The target was the FMN-binding domain-containing protein from Cetobacterium.

Target sequence: MKKILIFSFLISTLTFSSESIGVGKDDKYGYEIKLKLEKDSNGKIKNIEILEDNTKKSISRKALPKLIAEAKIKNSADIDSIAGATYTSDVFKKALKAALENTK

Starting nanobody, numbered sequentially along the chain: QVQLVESGGGLVQAGDSLRLSCAASGRTFSNYYMGWFRQALGKEREFVAVIYWIAGVTYYTDSVKGRFTISRDNAKNTVYLQMNSLKPEDTAVYYCARGNDEWPDDYEDPEEYDYWGQGTQVTVSS

Here is the predicted structure of the unmutated complex.
């Protein structure tokens, strides 16, 4: 019996939070956000951590908390863009959508 | 009038954990973001962590990510900072602060906070 296989399977089934990485890029300016998504055992968004963000910091510090909050409330990447932060919003939504698809 | 009182500081060794508490007296801090800042000797006060009222959104300064966790208990008007894997460079006076609105323009800017605790000393020996 290979304990590693049982160990690996149990880790997969016992780690009730899932984590995934999503990257979003805009087509025009090369803005990129990389985020880590954590879901709870019920499949709800538990945490969104911004890992890399080359967008403008003054805009991101204002917009990203609101975008993250809406995503957690709606449990979805299908959220409204923030006025004055269209590129940040679009790149964030792409990154979150990618992360959500990676947690299948 | 809002008064913030920090507790839980102390002298610990590198690798230890501490939990700081920040209790609000007087009016509640519902609908306000709450932050932790720290000030090492001879340095300016710097941002550590913030927790928002809406959806419990959190942000951390890079040097504490993965080690520190901010949380809040709104029923108790209390904010916590769980500090794990403490390092000598974490040595500072830690301040709790209440935001001046529901959403800051810049959560790292101390001027975005209108009430401050008196601080609790955390000292991490090597």
């Amino acid at each position: 019996m290979k304990k590693i296989l049982i160990f690996s399977f149990l880790i997969s089934t016992l780690t009730f939070s899932s984590e995934s990485i999503g990257v979003g890029k805009d087509d025009k300016y090369g803005y990129e956000i990389k985020l880590k998504l954590e879901k709870d055992s019920n499949g709800k968004i538990k945490n969104i951590e911004i890992l890399e963000d080359n967008t403008k910091k003054s805009i991101s510090r204002k917009a990203l908390p609101k975008l993250i909050a809406e995503a957690k409330i709606k449990n979805s990447a299908d959220i409204d863009s923030i006025a004055g932060a269209t590129y940040t919003s679009d790149v964030f939504k792409k990154a979150l959508k990618a992360a959500l698809e990676n947690t299948k | 009038q809002v008064q913030l009182v920090e507790s839980g500081g102390g002298l610990v060794q590198a690798g230890d954990s501490l939990r700081l508490s920040c209790a609000a007296s007087g009016r509640t801090f519902s609908n306000y973001y709450m932050g932790w800042f720290r000030q090492a000797l001879g340095k300016e006060r710097e941002f550590v962590a913030v927790i928002y009222w809406i959806a419990g959104v959190t942000y951390y300064t890079d040097s504490v990510k993965g080690r520190f966790t901010i949380s809040r208990d709104n029923a108790k008007n209390t904010v916590y900072l769980q500090m794990n894997s403490l390092k000598p460079e974490d040595t500072a006076v830690y301040y709790c602060a209440r935001g001046n609105d529901e959403w800051p323009d810049d959560y790292e800017d101390p001027e975005e906070y209108d009430y401050w605790g008196q601080g609790t000393q955390v000292t991490v020996s090597s």

All structures and binding outcomes described here were predicted by computer, not measured.

The first candidate carried D105I in the binder's CDR3, where D105 lay against target K62 and formed a salt bridge with it. It scored far below the starting design, which remained the reference. No reliable binding pose emerged. Isoleucine cannot pair with a lysine's charge, so the loss of the salt bridge was the likely cause.

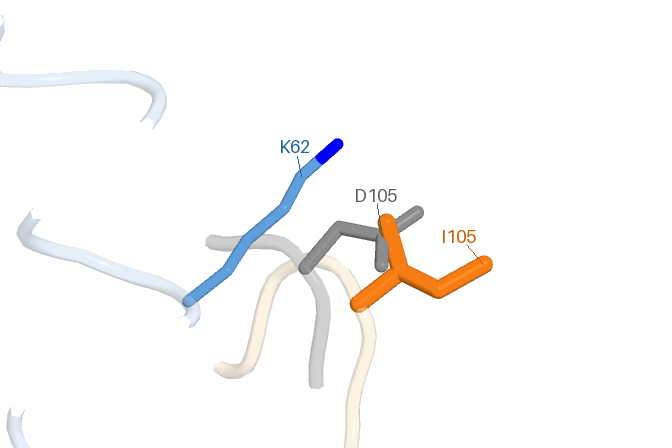
D105I beside target K62, with the old side chain in gray, the new one in orange and the target in blue. In every panel, a dashed line is a polar contact in that particular model; only those that persist from model to model count as bonds in the text.

Y52F removed the hydroxyl from a CDR2 ring that rested on target P65. Computed binding went up, and this candidate became the reference. F52 kept the proline contact, while binder I54 gained one with target A69. A wholly nonpolar ring probably suited this hydrophobic part of the target helix better.

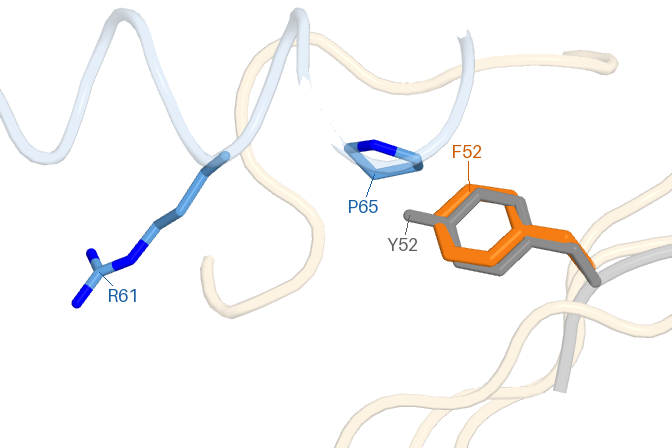
Y52F with target R61 and P65.

F52Y/D106Q/Y107R altered the ring on target P65, the aspartate paired with target R61, and the tyrosine lying against both. The predicted effect was strongly negative, and the binder could not be placed with confidence. Tyrosine at 52 had supported a pose in the starting design, so suspicion fell on the CDR3 mutations, which removed an acid and added a positive charge near R61.

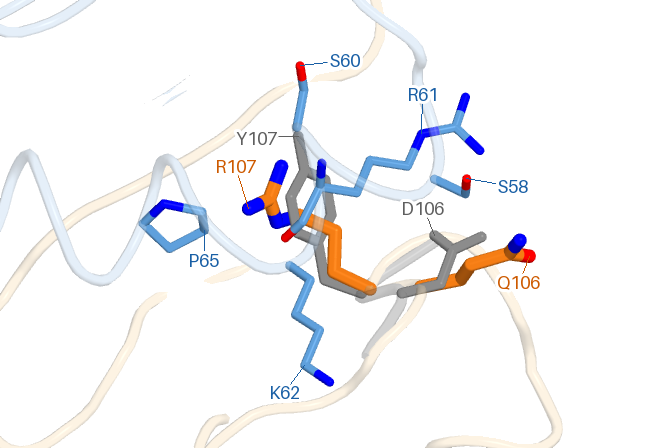
Y107R and D106Q, overlaid on the earlier design's pose, with target S58, R61, K62 and P65.

In G56D/D105E/E108Y, the old G56 only grazed target K72. D105 held target K62 through packing, a salt bridge and a hydrogen bond between backbones, while E108 lay against target R61 and paired with its charge. The modelled interface improved, and all three mutations were carried forward. D56 remained marginal, E105 kept the packing and salt bridge without the backbone bond, and Y108 rested on R61 with no charge pairing. An aromatic ring can suit arginine's flat guanidinium group, but the gain could not be assigned to any one mutation.

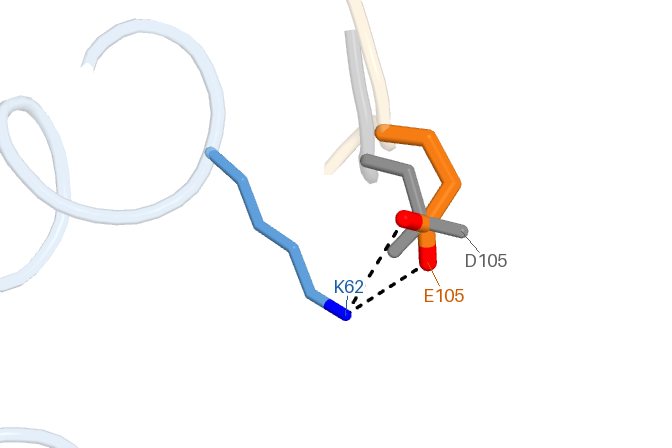
D105E beside target K62.

A55G deleted a methyl group from a residue that nestled against target A69 and K72 and hydrogen-bonded to K72 through its backbone. Computed binding went down sharply, leaving no dependable pose. Glycine could in principle make the same backbone bond, so lost packing or a more flexible CDR2 turn seemed the likelier explanation.

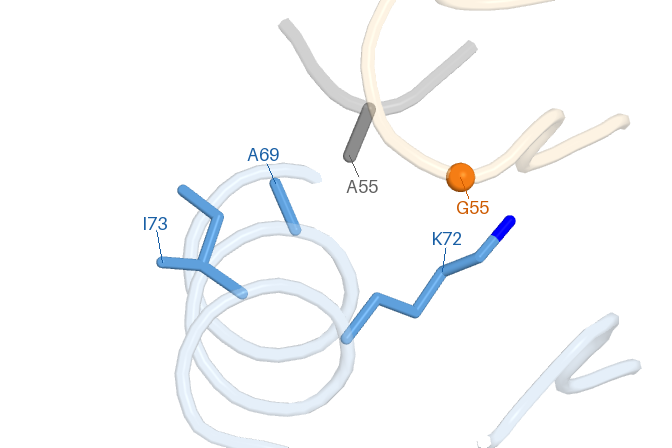
A55G with target A69, K72 and I73.

The next candidate, V57P/Y59R, replaced a valine touching target I68 and A69 and a tyrosine spanning target I50, P65 and I68. It scored far below the reference, and its placement was uncertain. Proline may have distorted the CDR2 backbone, arginine may have been a poor match for so nonpolar a patch, or both.

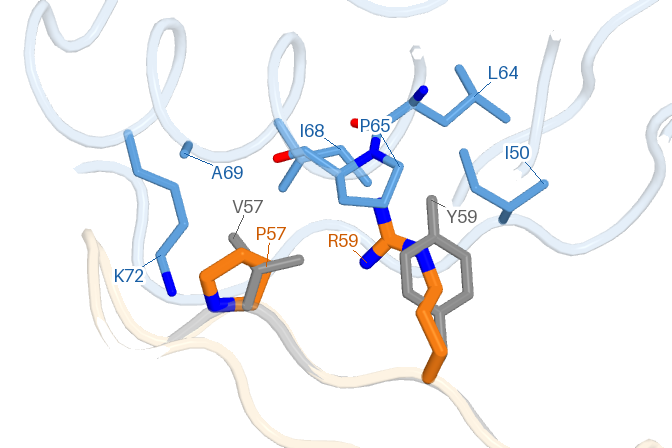
Y59R and V57P, overlaid on the earlier design's pose, with target I50, P65, I68 and A69.

A55T/T58K changed the alanine against target A69 and K72 along with a threonine that had no lasting target contact. The modelled interface deteriorated badly, with no trustworthy pose to inspect. Branched threonine might not have fitted the alanine's space, although a contribution from the new lysine could not be excluded.

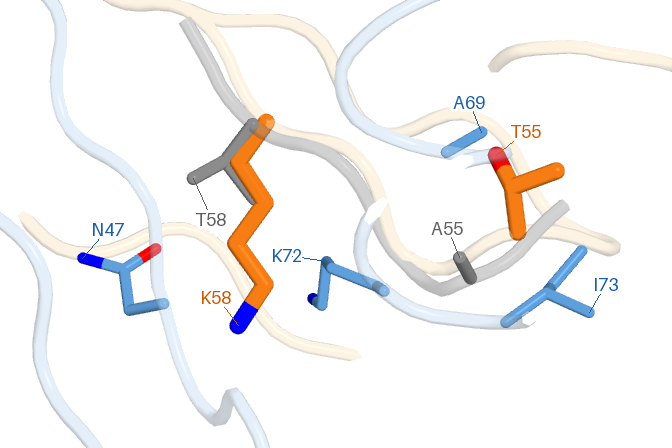
A55T and T58K, overlaid on the earlier design's pose, with target N47, A69, K72 and I73.

E102R reversed the charge of a CDR3 residue that made no consistent contact with the target. The predicted effect was negative. R102 also stayed clear of the target, and binder D106 gained packing against target R61, so the contacts did not explain the decline. One possibility was weaker long-range attraction between the acidic loop and the basic target helix.

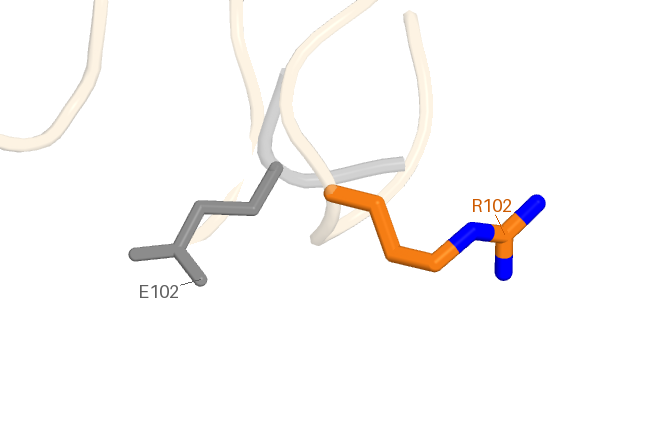
E102R, with no target residue close enough to be drawn.

I54M/A55F involved neighbors that both touched target A69, with A55 also engaging target K72. Computed binding fell steeply, and no convincing pose remained. Because the backbone at 55 had approached closely enough to hydrogen-bond to the target, a phenyl ring probably had too little room. The methionine's effect was not tested separately.

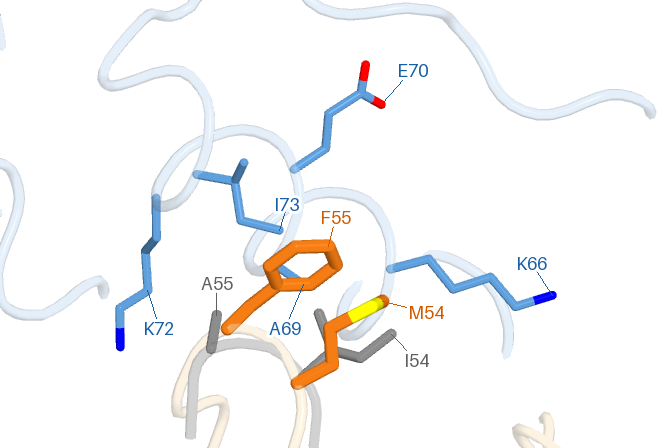
A55F and I54M, overlaid on the earlier design's pose, with target K66, A69, K72 and I73.

V57L/Y107I exchanged the valine on target I68 and A69 and the tyrosine on target R61 and P65. This candidate scored far below the reference and had no well-defined binding mode. Both replacements were hydrophobic, which suggested that shape mattered at one or both sites: leucine is longer than valine, and isoleucine lacks tyrosine's flat face.

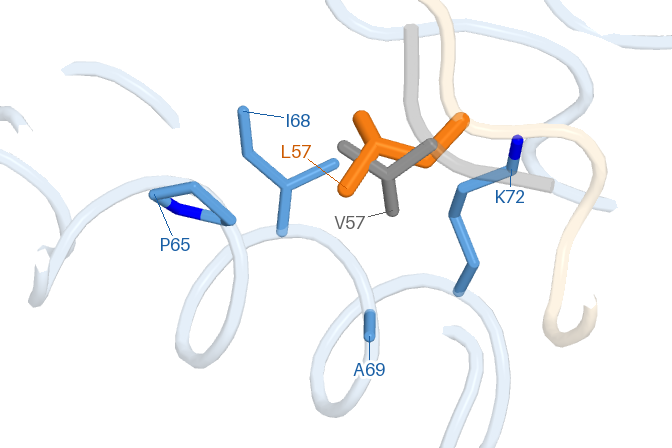
V57L with target P65, I68, A69 and K72.

V57L/Y59S paired the same valine mutation with a change to the tyrosine covering target I50, P65 and I68. The predicted effect was again strongly negative, with the pose unresolved. Serine would have left much of that nonpolar patch uncovered. V57L was common to this candidate and the previous one, but it was never tested alone.

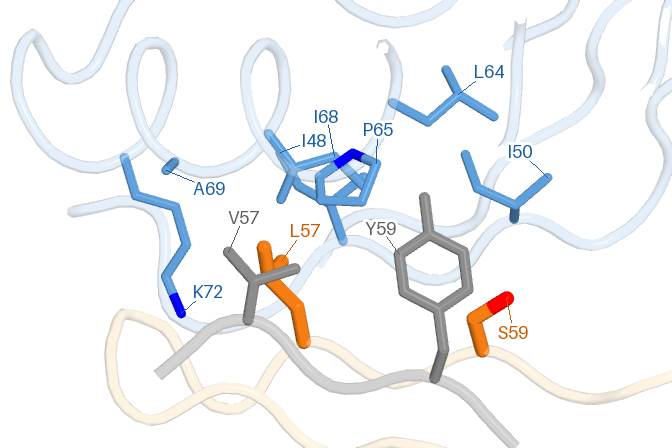
V57L and Y59S with target I50, P65, I68 and A69.

A55V/W103L/Y108E altered the alanine on target A69 and K72, the tryptophan across target P65, K66 and A69, and the tyrosine on target R61. The modelled interface deteriorated severely, and the binder found no reliable position. Glutamate at 108 had been compatible with earlier poses, making extra bulk at 55 or loss of the broad indole ring the more plausible causes.

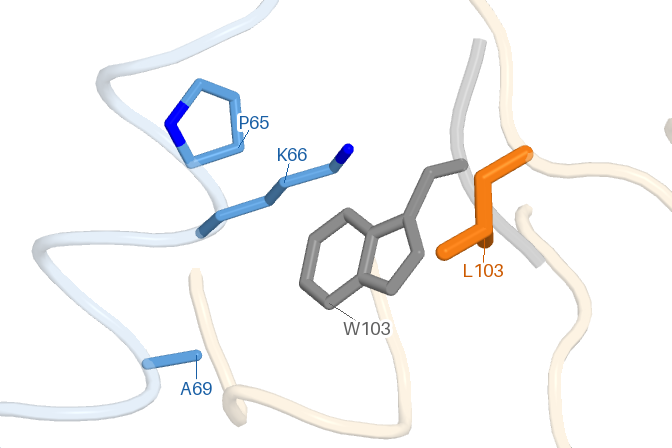
W103L, overlaid on the earlier design's pose, with target P65, K66 and A69.

Y59A/D106E/Y108W trimmed the side chain on target I50, P65 and I68, and enlarged both the acid paired with target R61 and the ring resting on it. Computed binding dropped a long way, with no credible pose. Alanine probably could not reach the hydrophobic patch, and the larger CDR3 residues may also have crowded the arginine.

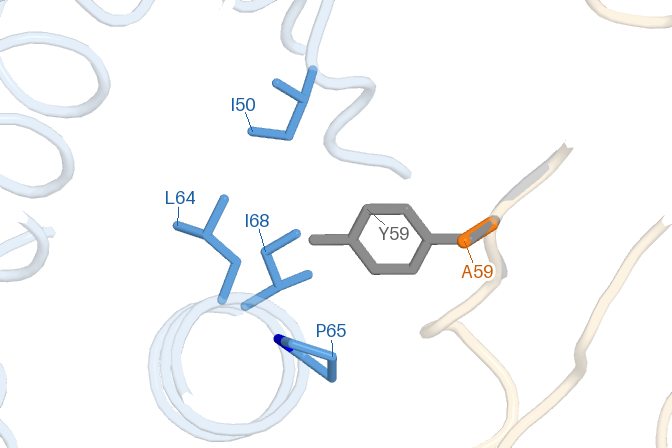
Y59A, overlaid on the earlier design's pose, with target I50, L64, P65 and I68.

Before I54L/D56G/Y108N, I54 sat against target A69, D56 brushed target K72, and Y108 lay on target R61. The candidate scored far below the reference, though it retained a pose. L54 touched target A69 and I73, G56 still brushed K72, and N108 still met R61, but binder Y59 lost its contact with target I68. A shift in CDR2 packing or the smaller surface at 108 might have contributed, yet these modest changes did not fully explain so large a drop.

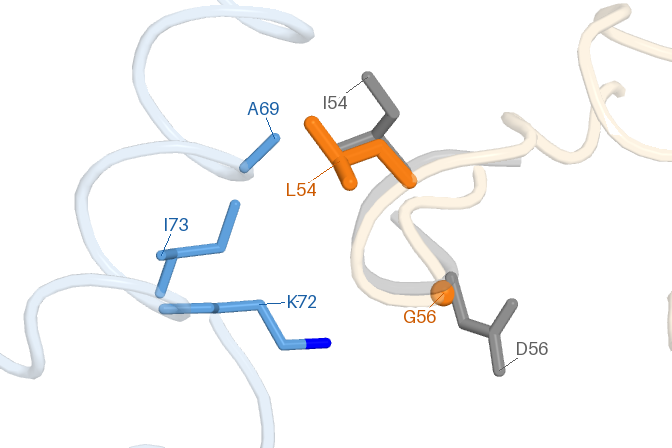
I54L and D56G with target A69, K72 and I73.

F52D put a short acid in place of the ring on target P65. The predicted effect was large and negative, and no pose could be trusted. Since both tyrosine and phenylalanine had supported an interface, the proline appeared to need a broad nonpolar face, which a carboxylate cannot supply.

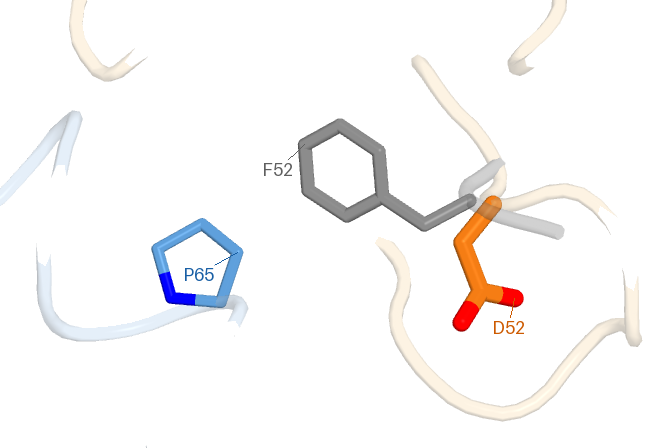
F52D, overlaid on the earlier design's pose, with target P65.

I54Y introduced an aromatic ring where isoleucine had leaned on target A69. Computed binding went down. Y54 made only glancing contact with A69, suggesting that the longer, more rigid side chain fitted this spot less snugly.

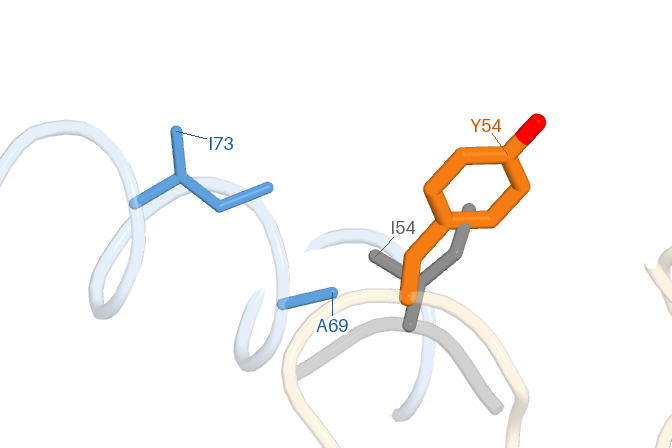
I54Y with target A69 and I73.

Y59L/E111S replaced the tyrosine on target I50, P65 and I68 and a glutamate with no persistent target contact. The modelled interface improved, making this candidate the reference. L59 touched I50 and P65 but not I68, and S111 stayed out of the interface. Elsewhere, binder D106 gained packing on target R61, and binder I54 lost its packing on target A69. Leucine plausibly preserved hydrophobic cover that arginine, serine and alanine could not, although either mutation might have produced the gain.

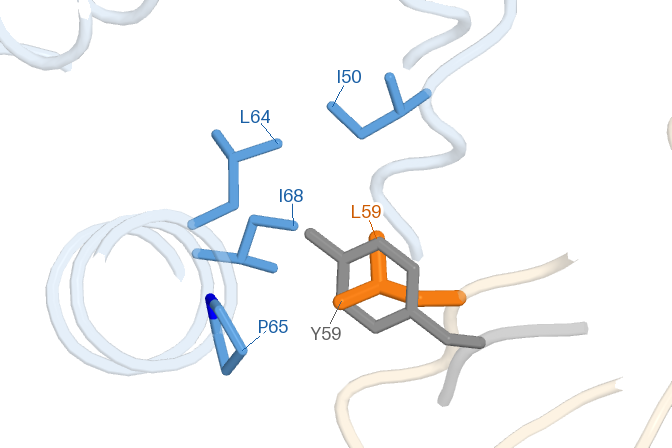
Y59L with target I50, L64, P65 and I68.

F52A/L59Y/W103F changed residues that converged on target P65, with L59 also reaching target I50 and W103 reaching target K66 and A69. It scored far below the reference and yielded no secure pose. Tyrosine at 59 had been accommodated before, so shrinking the side chains at 52 and 103 probably removed too much of the enclosure around the proline.

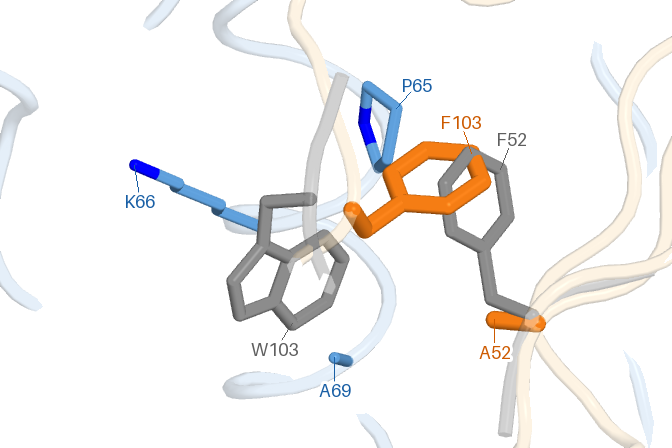
W103F and F52A, overlaid on the earlier design's pose, with target P65, K66 and A69.

D56N/P104V changed residues that only skimmed target K72 and K62, respectively. Computed binding went down greatly, and the reference was kept. N56 made a backbone hydrogen bond to K72, while V104 had no stable contact. Binder Y60 met target E49, and binder Y107 hydrogen-bonded to the backbone of target R61. However, the binder lost the E105 salt bridge to K62, the packing of L59 on target I50 and that of D106 on R61. Proline may have held CDR3 in a productive shape, though its role was not isolated.

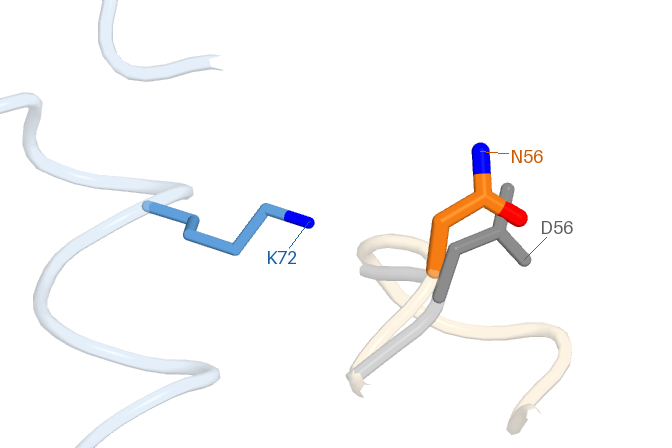
D56N beside target K72.

The best design was the one produced by Y59L/E111S. It carried Y52F/G56D/Y59L/D105E/E108Y/E111S relative to the starting nanobody and scored far above it, with a confidently predicted interface.

Final sequence: QVQLVESGGGLVQAGDSLRLSCAASGRTFSNYYMGWFRQALGKEREFVAVIFWIADVTLYTDSVKGRFTISRDNAKNTVYLQMNSLKPEDTAVYYCARGNDEWPEDYYDPSEYDYWGQGTQVTVSS

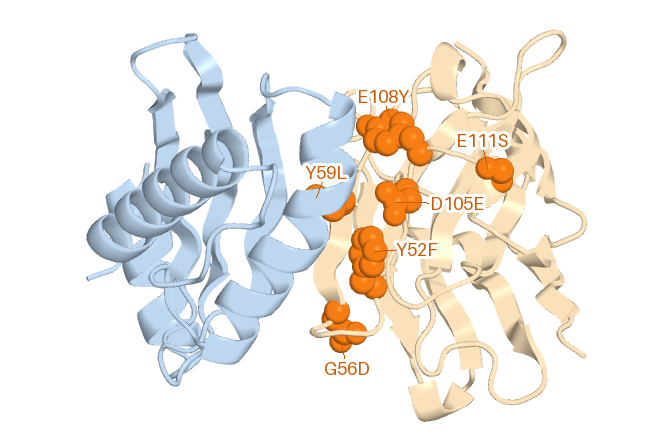
The whole final complex, with the target in pale blue, the binder in pale orange and side chains that differ from the start as orange spheres.

Overall, the predictions favored a binder that wrapped nonpolar side chains around target P65 and the neighboring I50, I68 and A69. That meant an aromatic ring at binder position 52, preferably phenylalanine, and a sizeable hydrophobic residue such as leucine at 59. Alanine was favored at 55, against target A69 and K72: glycine alone was strongly unfavorable, as was every combination containing a larger residue there. Binder V57, W103 and Y107 completed this surface and appeared worth keeping, though they were only changed alongside other positions. In the binder's framework, K65 added a hydrogen bond to the backbone of target I50.

At target R61 and K62, the predictions favored acids accompanied by aromatic rings: binder E105 paired with K62, D106 paired with R61, and Y107 and Y108 lay against R61. They disfavored isoleucine in place of the acid at 105, aspartate at 52, tyrosine at 54 and arginine at 102. With less certainty, because those mutations came in combinations, they also argued against small or charged residues at 59, smaller side chains at 103 and replacement of binder P104.